# Shaping a nanobody against a Cellvibrio galactanase

The target is arabinogalactan endo-beta-1,4-galactanase (GanB) from Cellvibrio japonicus, an enzyme that cuts plant galactan chains.

Target sequence: NTGVADNTPFYVGADLSYVNEMESCGATYRDQGKKVDPFQLFADKGADLVRVRLWHNATWTKYSDLKDVSKTLKRAKNAGMKTLLDFHYSDTWTDPEKQFIPKAWAHITDTKELAKALYDYTTDTLASLDQQQLLPNLVQVGNETNIEILQAEDTLVHGIPNWQRNATLLNSGVNAVRDYSKKTGKPIQVVLHIAQPENALWWFKQAKENGVIDYDVIGLSYYPQWSEYSLPQLPDAIAELQNTYHKPVMIVETAYPWTLHNFDQAGNVLGEKAVQPEFPASPRGQLTYLLTLTQLVKSAGGMGVIYWEPAWVSTRCRTLWGKGSHWENASFFDATRKNNALPAFLFFKADYQASAQAE

Starting nanobody: EVQLVESGGGLVQPGGSLTLSCAASGFTVDQQWLAWYRQAPGKKRELVAGIYSGGKTYYMDSVKGRFTISRDNAKNSVYLQMNSLRAEDTAVYYCARERYSRYGYDTHQHWGQGTLVTVSS

A model of the two together, with the target as the first chain:
């Protein structure tokens, strides 16, 4: 394999973890004024990869458990898209500052026993999905694992991981995927996911030094607001990672606001600070951001771009954060026009050029 | 528990200099995104300067060239060197750990108690 440009497709995808919940809350999605199935819409517009998060056993919601994830994977497969399963290894969101051990494993203090629990859970999850013909094409072993995974809930220290422990746990998840793939003959690519390029440059160096090397893809969250790398500088970080570790980089999360207006009671995460000078907070600005980012990633030899939660629209239902959505201004659906599709959908089918000098 | 303790404020004449310190506990400052904010009486708290986990710094326009943010991993501390101080720099200065989280529940910053800087002739 000579790299990502050979036999590896360039993915343009979406994280659709909220769709089932939003529809149960009464959301409808439209294109050109007509009600549509959102999975079919993404596929028709050119999306080729659906990412979905999985929580271990979140008792505060009935979504993002294996049943809900299976439905999402089935809808994606039926629409002809490939899938990426994103293990959080927690009962709630994991992020650069929060990696809480699932309640079911909270009693396990020995690292080897915890590694076994993680291995068994990963294996059992893949086997269950495989029995339904829903085995994912890619698996993330953790989500935004900037800090040490599987931490006690009262641990808010955002420090340097204990790499002996962290590597044991991460490799356990990787090995579960590798072993399942070998046993069944069904290929699965393994992704390790870090938020923001500057953090990934440090983290992957630490991971290599501590024996975490058997993965296929470097996954990055890239949100310009929260990164020291501006959009024009991003290719430098991508090149450094790929040249150093010989693994393709995929942007597994990004987003950009199409407006700064708030359409419900829930405050939006991407506000004025998210806006870059070159891309106004407008439908065209959202599209232009995505076109520019995706072209830069492809030119750098990267593996793809996944947009985070373009279907998390405003509804009357309550989430953990209250009534409404914290993301409707970053979705691909226009809240002022009954969730009619926005121009951002054009990013999936745009003609992105590999570097003319790149191989 | 995350704690941030600011110090180094005081009374200083226009054109003078002052160094603010922020001692962190409950986390290491290495590989963290940290910032200084300030709040003048009757005004909203505003960003002054920040330092990303990778070390890149940024500043509000009115302080560029006069203020410098830095971190010292050995002392687990963050500093704000303030030069060429002006009356408009008078404020309570706060050290903060910035959040990389996009979830609304987790968007709250951790703040210290603040340290008062008064620039007066």
């Amino acid at each position: 394999n000579t790299g990502v440009a050979d036999n590896t497709p360039f993915y343009v995808g979406a994280d659709l973890s909220y769709v089932n919940e939003m529809e149960s809350c009464g959301a409808t999605y439209r294109d050109q004024g007509k009600k549509v199935d959102p999975f079919q819409l993404f596929a028709d517009k050119g999306a080729d990869l659906v990412r979905v998060r999985l929580w271990h056993n979140a008792t505060w919601t009935k979504y993002s458990d294996l049943k809900d994830v299976s439905k999402t994977l089935k809808r994606a497969k039926n629409a002809g898209m490939k899938t990426l399963l994103d293990f959080h290894y927690s009962d709630t969101w994991t992020d650069p500052e929060k990696q809480f051990i699932p309640k079911a494993w909270a009693h396990i203090t020995d690292t080897k026993e915890l590694a076994k629990a993680l291995y068994d859970y990963t294996t059992d999850t893949l086997a269950s999905l495989d029995q339904q013909q829903l085995l994912p094409n890619l698996v993330q072993v953790g989500n935004e694992t900037n800090i040490e995974i599987l931490q006690a809930e009262d641990t808010l220290v955002h420090g340097i991981p204990n790499w002996q422990r962290n590597a044991t746990l991460l490799n356990s998840g990787v090995n579960a995927v590798r072993d399942y793939s070998k046993k069944t003959g069904k290929p699965i690519q393994v992704v390790l996911h870090i938020a923001q390029p500057e953090n990934a440059l440090w983290w992957f160096k630490q991971a290599k030094e501590n024996g975490v090397i058997d993965y296929d893809v470097i996954g990055l969250s890239y949100y310009p607001q929260w990164s020291e790398y501006s959009l024009p500088q991003l290719p430098d970080a991508i090149a450094e990672l790929q040249n150093t570790y010989h693994k393709p980089v995929m942007i597994v999360e990004t987003a950009y606001p199409w407006t700064l207006h708030n359409f419900d009671q829930a405050g939006n995460v991407l506000g004025e600070k998210a806006v870059q000078p070159e891309f106004p907070a407008s439908p065209r600005g959202q599209l232009t951001y995505l076109l520019t980012l995706t072209q830069l990633v492809k030119s750098a030899g990267g593996m793809g771009v996944i947009y985070w939660e373009p279907a998390w629209v405003s509804t009357r239902c309550r989430t953990l954060w209250g009534k409404g959505s914290h993301w409707e201004n970053a979705s691909f659906f226009d809240a002022t026009r009954k969730n009619n599709a926005l121009p951002a959908f054009l990013f999936f089918k745009a003609d992105y050029q590999a570097s003319a000098q790149a191989e | 528990e995350v704690q941030l303790v600011e110090s180094g404020g005081g009374l200083v004449q226009p054109g003078g200099s002052l160094t603010l310190s922020c001692a962190a506990s409950g986390f290491t400052v290495d590989q963290q995104w940290l910032a200084w904010y300030r709040q003048a009486p009757g005004k909203k708290r505003e960003l002054v300067a920040g330092i990303y986990s990778g070390g890149k710094t940024y500043y509000m326009d009115s302080v560029k060239g006069r203020f410098t943010i830095s971190r010292d991993n050995a002392k687990n501390s963050v500093y704000l060197q303030m030069n060429s101080l002006r009356a408009e720099d008078t404020a309570v200065y706060y050290c903060a750990r910035e959040r990389y989280s996009r979830y609304g529940y987790d968007t709250h910053q951790h703040w210290g108690q603040g340290t008062l800087v008064t620039v007066s002739s």

The site mixes acidic target residues, including D95, E97, E144, E228 and E253, with aromatic ones such as W202, Y223, W226 and W321. The nanobody meets it with its binding loops, CDR1, CDR2 and CDR3. Numbering runs sequentially along each chain and follows no antibody scheme.

All structures and binding outcomes here are computed predictions, with nothing measured at the bench. Each round compares a mutation in the binder with the baseline, the best design so far.

Round 1. Q: Binder Q31, in CDR1, rests against target W202. What happens with Q31W? A: Predicted binding is reduced, so Q31 stays. The variant cannot be placed reliably, which leaves its contacts unknown, but tryptophan may be too bulky here.

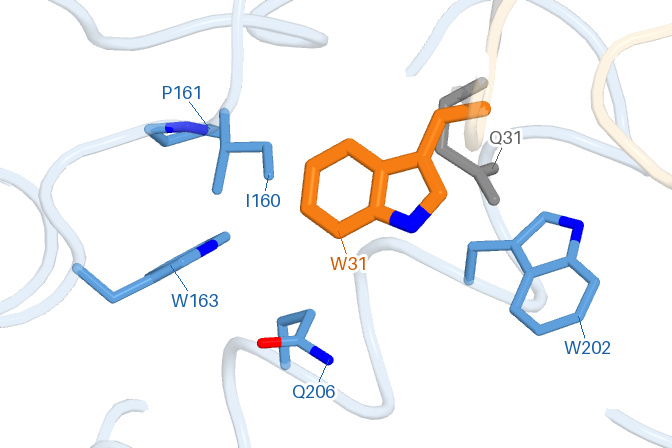
Q31W near target I160 and W202, with the old side chain in gray, the new one in orange and target residues in blue. These views use one predicted model apiece and draw its polar contacts as dashes; the text follows the consensus of the predictions, so the two can differ.

Round 2. Q: How does Q31Y fare, replacing the same glutamine beside target W202 with tyrosine? A: It ranks lower and is dropped. The pose is again uncertain, so crowding by a large ring is only a possible explanation.

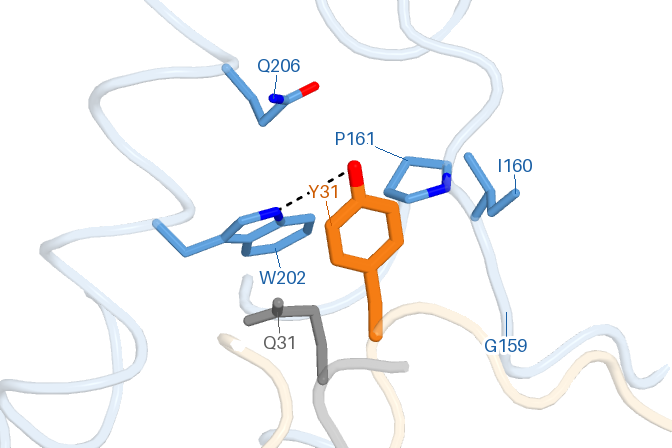
Q31Y with target I160, P161, W202 and Q206.

Round 3. Q: In CDR3, binder Y103 lies against target W93, D95, W308 and W321. What does Y103H do? A: Predicted binding is essentially unchanged, and the baseline keeps its tyrosine. With no dependable pose, it is unclear whether the smaller histidine ring makes similar contacts.

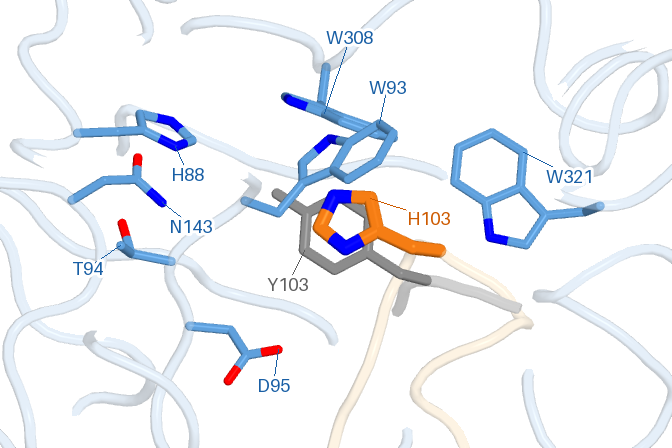
Y103H among target W93, D95, W308 and W321.

Round 4. Q: Binder Q31 still leans on target W202. What is the effect of Q31H? A: Predicted binding is improved, and this becomes the baseline. H31 keeps the packing and adds a hydrogen bond to W202, although binder R99 loses its salt bridge with target E97. Histidine probably suits the spot because it offers a polar ring with less bulk than tyrosine or tryptophan.

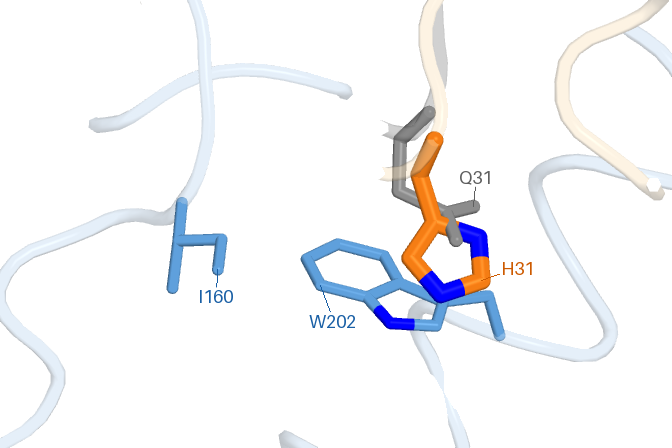
Q31H beside target I160 and W202.

Round 5. Q: Binder K56, in CDR2, lies along target E228 and hydrogen-bonds to its backbone. What follows from K56Q? A: The variant is expected to be a much weaker binder, so K56 remains. No trustworthy pose emerges. Glutamine is shorter and neutral, and lysine's reach and positive charge plausibly both matter next to a glutamate.

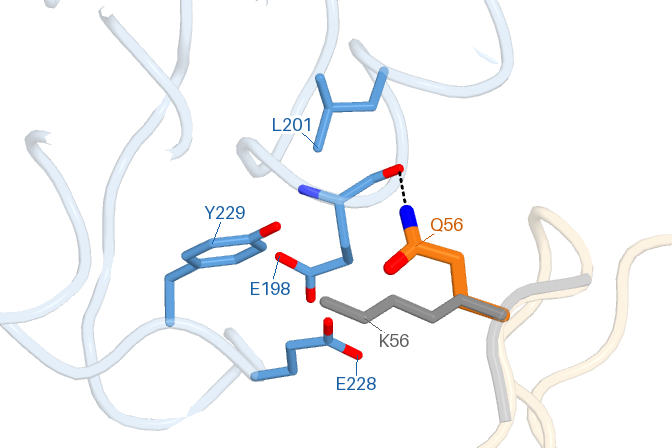
K56Q near target E198, E228 and Y229, with the old binder laid onto the new pose.

Round 6. Q: Binder R99, in CDR3, now touches target E97 without a salt bridge. How does R99T compare? A: It ranks higher and is carried forward. T99 also touches E97, so the contacts do not explain the gain. Perhaps a compact side chain fits more easily than a long, flexible arginine whose charge has lost its partner.

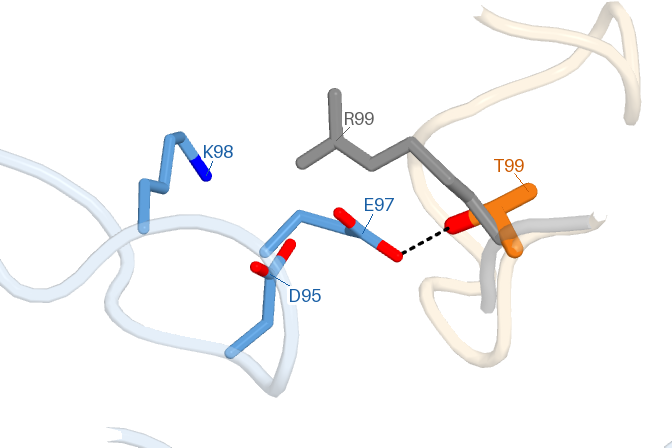
R99T with target D95, E97 and K98.

Round 7. Q: The backbone of binder G54, in CDR2, hydrogen-bonds to target E228. What comes of adding a methyl group with G54A? A: Predicted binding is sharply reduced, and glycine stays. The backbone bond survives, and binder Y52 and K56 even gain hydrogen bonds, while binder H31 loses its bond to target W202. These changes hardly account for so large a drop. The loop may need a backbone shape that glycine adopts more easily.

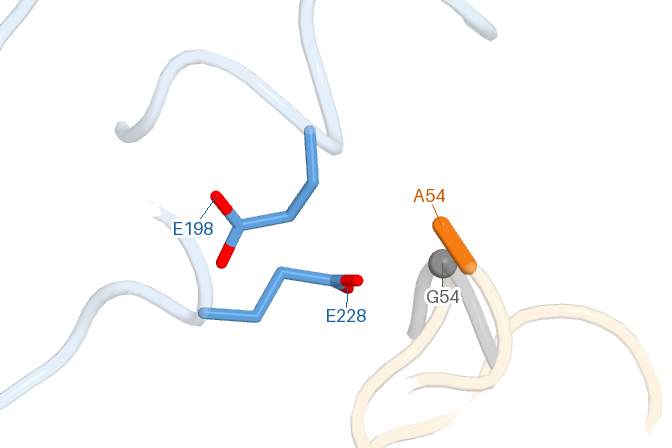
G54A beside target E198 and E228.

Round 8. Q: Binder T99 sits against target E97. Where does T99L rank? A: Lower than the baseline, which keeps T99. Leucine still touches E97, but the nanobody shifts. Binder H31 trades its hydrogen bond to target W202 for one to target N199, and binder R102 loses its salt bridge with target E144 and its packing against target Y223. Since threonine outranks both leucine and arginine, this position seems to prefer something small and polar.

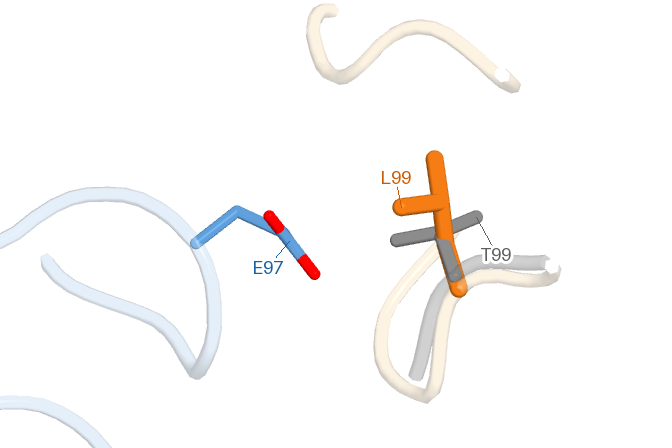
T99L next to target E97.

Round 9. Q: Binder S53, in CDR2, forms a hydrogen bond with target N199. What does S53K bring? A: A weaker binder is expected, and the mutation is set aside. The lysine only grazes target E97, N199 and E228, and the serine's bond is gone, while other contacts are both gained and lost. Apparently a positive charge near acidic residues is not enough to replace a well-placed hydrogen bond.

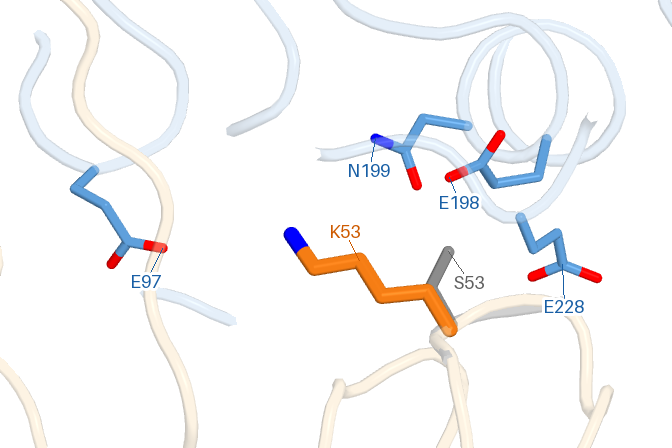
S53K with target E97, E198, N199 and E228.

Round 10. Q: Binder H108, in CDR3, has no consistent contact with the target. What happens with H108Y? A: Predicted binding is improved, and Y108 joins the baseline. The tyrosine settles against target E97, K98 and H158, while binder H31 loses its hydrogen bond to target W202 and binder R102 leaves target W308. The longer aromatic side chain likely covers enough new surface to outweigh those losses.

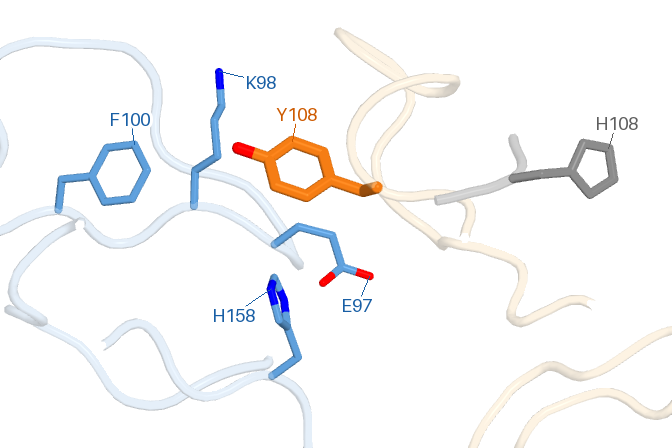
H108Y near target E97, K98, F100 and H158, with the old binder superposed on the new pose.

Round 11. Q: Binder Y100, in CDR3, now nestles among target P96, Q196, E198, N199 and W226, with a hydrogen bond to E198. How does Y100H fare? A: It ranks far lower, so Y100 is retained. Histidine reaches only P96 and W226, the pose moves, and binder T99 and S101 lose touch with target E97. The smaller ring is probably too short to span this part of the site.

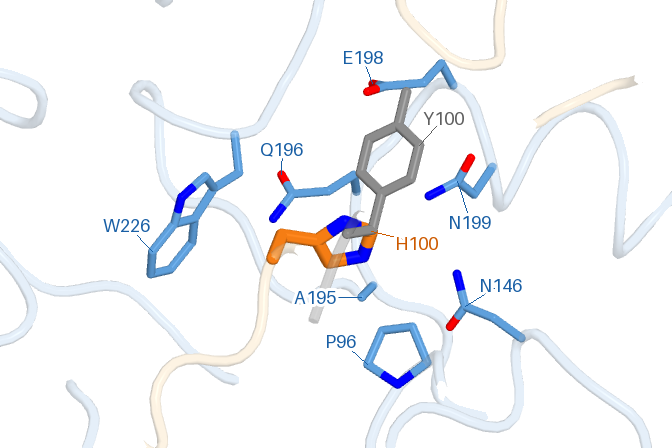
Y100H among target P96, Q196, E198, N199 and W226.

Round 12. Q: Binder T28, in CDR1, just brushes target I160. What is the effect of T28E? A: Predicted binding is greatly reduced, and T28 stays. Glutamate makes fuller contact with I160, but the nanobody repositions, picking up target V157 and H158. Binder Y52 leaves target S227, and binder K56 and T99 lose their hydrogen bonds to target E228 and E97. Extra negative charge may suit this acidic site poorly, or the longer side chain may push the loops out of place.

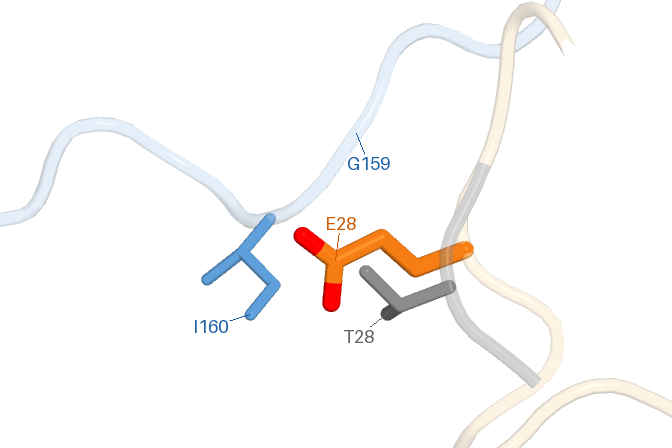
T28E beside target G159 and I160.

Round 13. Q: Binder S101, in CDR3, hydrogen-bonds to target D95 and touches target E97. What does S101R do? A: This variant is expected to be a far weaker binder and is not kept. Its placement is too uncertain to read contacts from. Arginine complements the local charge, but it may not fit where serine does.

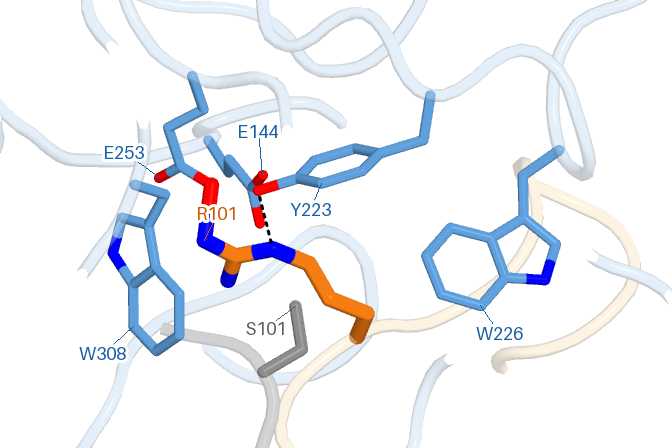
S101R with target E144, Y223, W226, E253 and W308, with the old binder overlaid on the new pose.

Round 14. Q: Binder Y100 packs against target residues including P96 and W226 and hydrogen-bonds to target E198. How does Y100L compare? A: Predicted binding is strongly reduced, and the baseline stands. There is no reliable pose to inspect. Together with Y100H, the result suggests that neither a smaller ring nor plain hydrophobic bulk replaces tyrosine's combination of ring, length and hydroxyl.

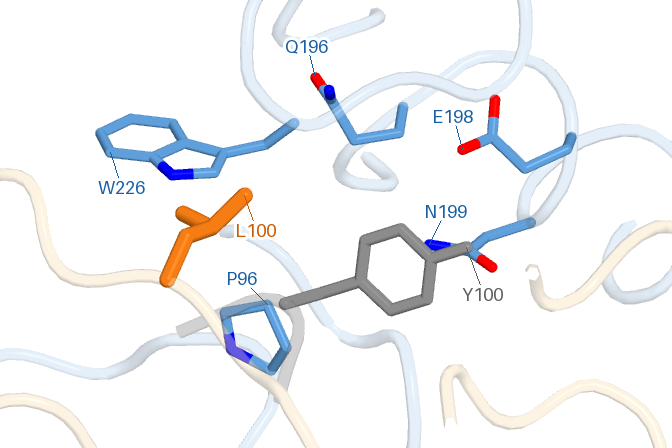
Y100L with target P96, Q196, E198, N199 and W226.

The best design overall comes from round 10 and carries Q31H, R99T and H108Y. It ranks far higher than the starting nanobody, and its interface is predicted with confidence.

Final nanobody: EVQLVESGGGLVQPGGSLTLSCAASGFTVDHQWLAWYRQAPGKKRELVAGIYSGGKTYYMDSVKGRFTISRDNAKNSVYLQMNSLRAEDTAVYYCARETYSRYGYDTYQHWGQGTLVTVSS

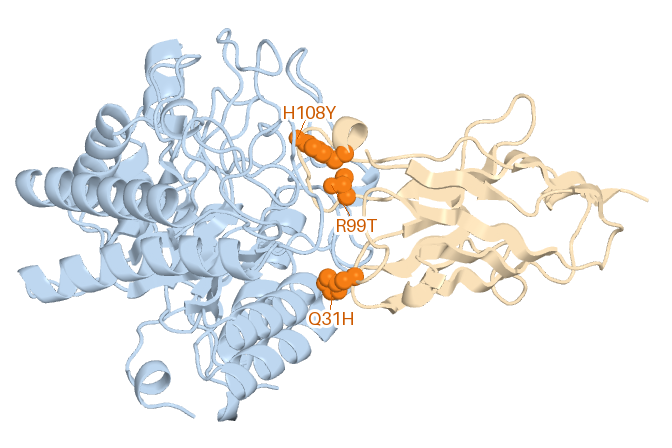
The final complex, with the target in pale blue, the binder in pale orange and the Q31H, R99T and H108Y side chains as orange spheres.

The predictions favor a binder whose CDR3 matches both the acidic and the aromatic character of the site. Binder R97 pairs with target E97, and binder R102 with target E144 and E253, though neither arginine is varied here. Tyrosine is preferred at binder positions 100 and 108. Binder Y103 lies against target V269, W308 and W321, although histidine ranks about the same in the starting design. Among these large residues, the small, polar binder T99 and S101 hydrogen-bond to target E97 and D95.

In CDR1, the predictions favor a compact histidine at binder position 31 against target W202, while binder W33 rests on target W226. In CDR2, they favor binder S53 bonding to target N199, and binder G54 and K56 holding target E228, with binder Y52 packed alongside. On the binder, they disfavor large rings at 31, glutamate at 28, even a methyl group at 54, glutamine at 56, histidine or leucine at 100, and bigger side chains at 53, 99 and 101, including positive ones that look like a natural match for an acidic site.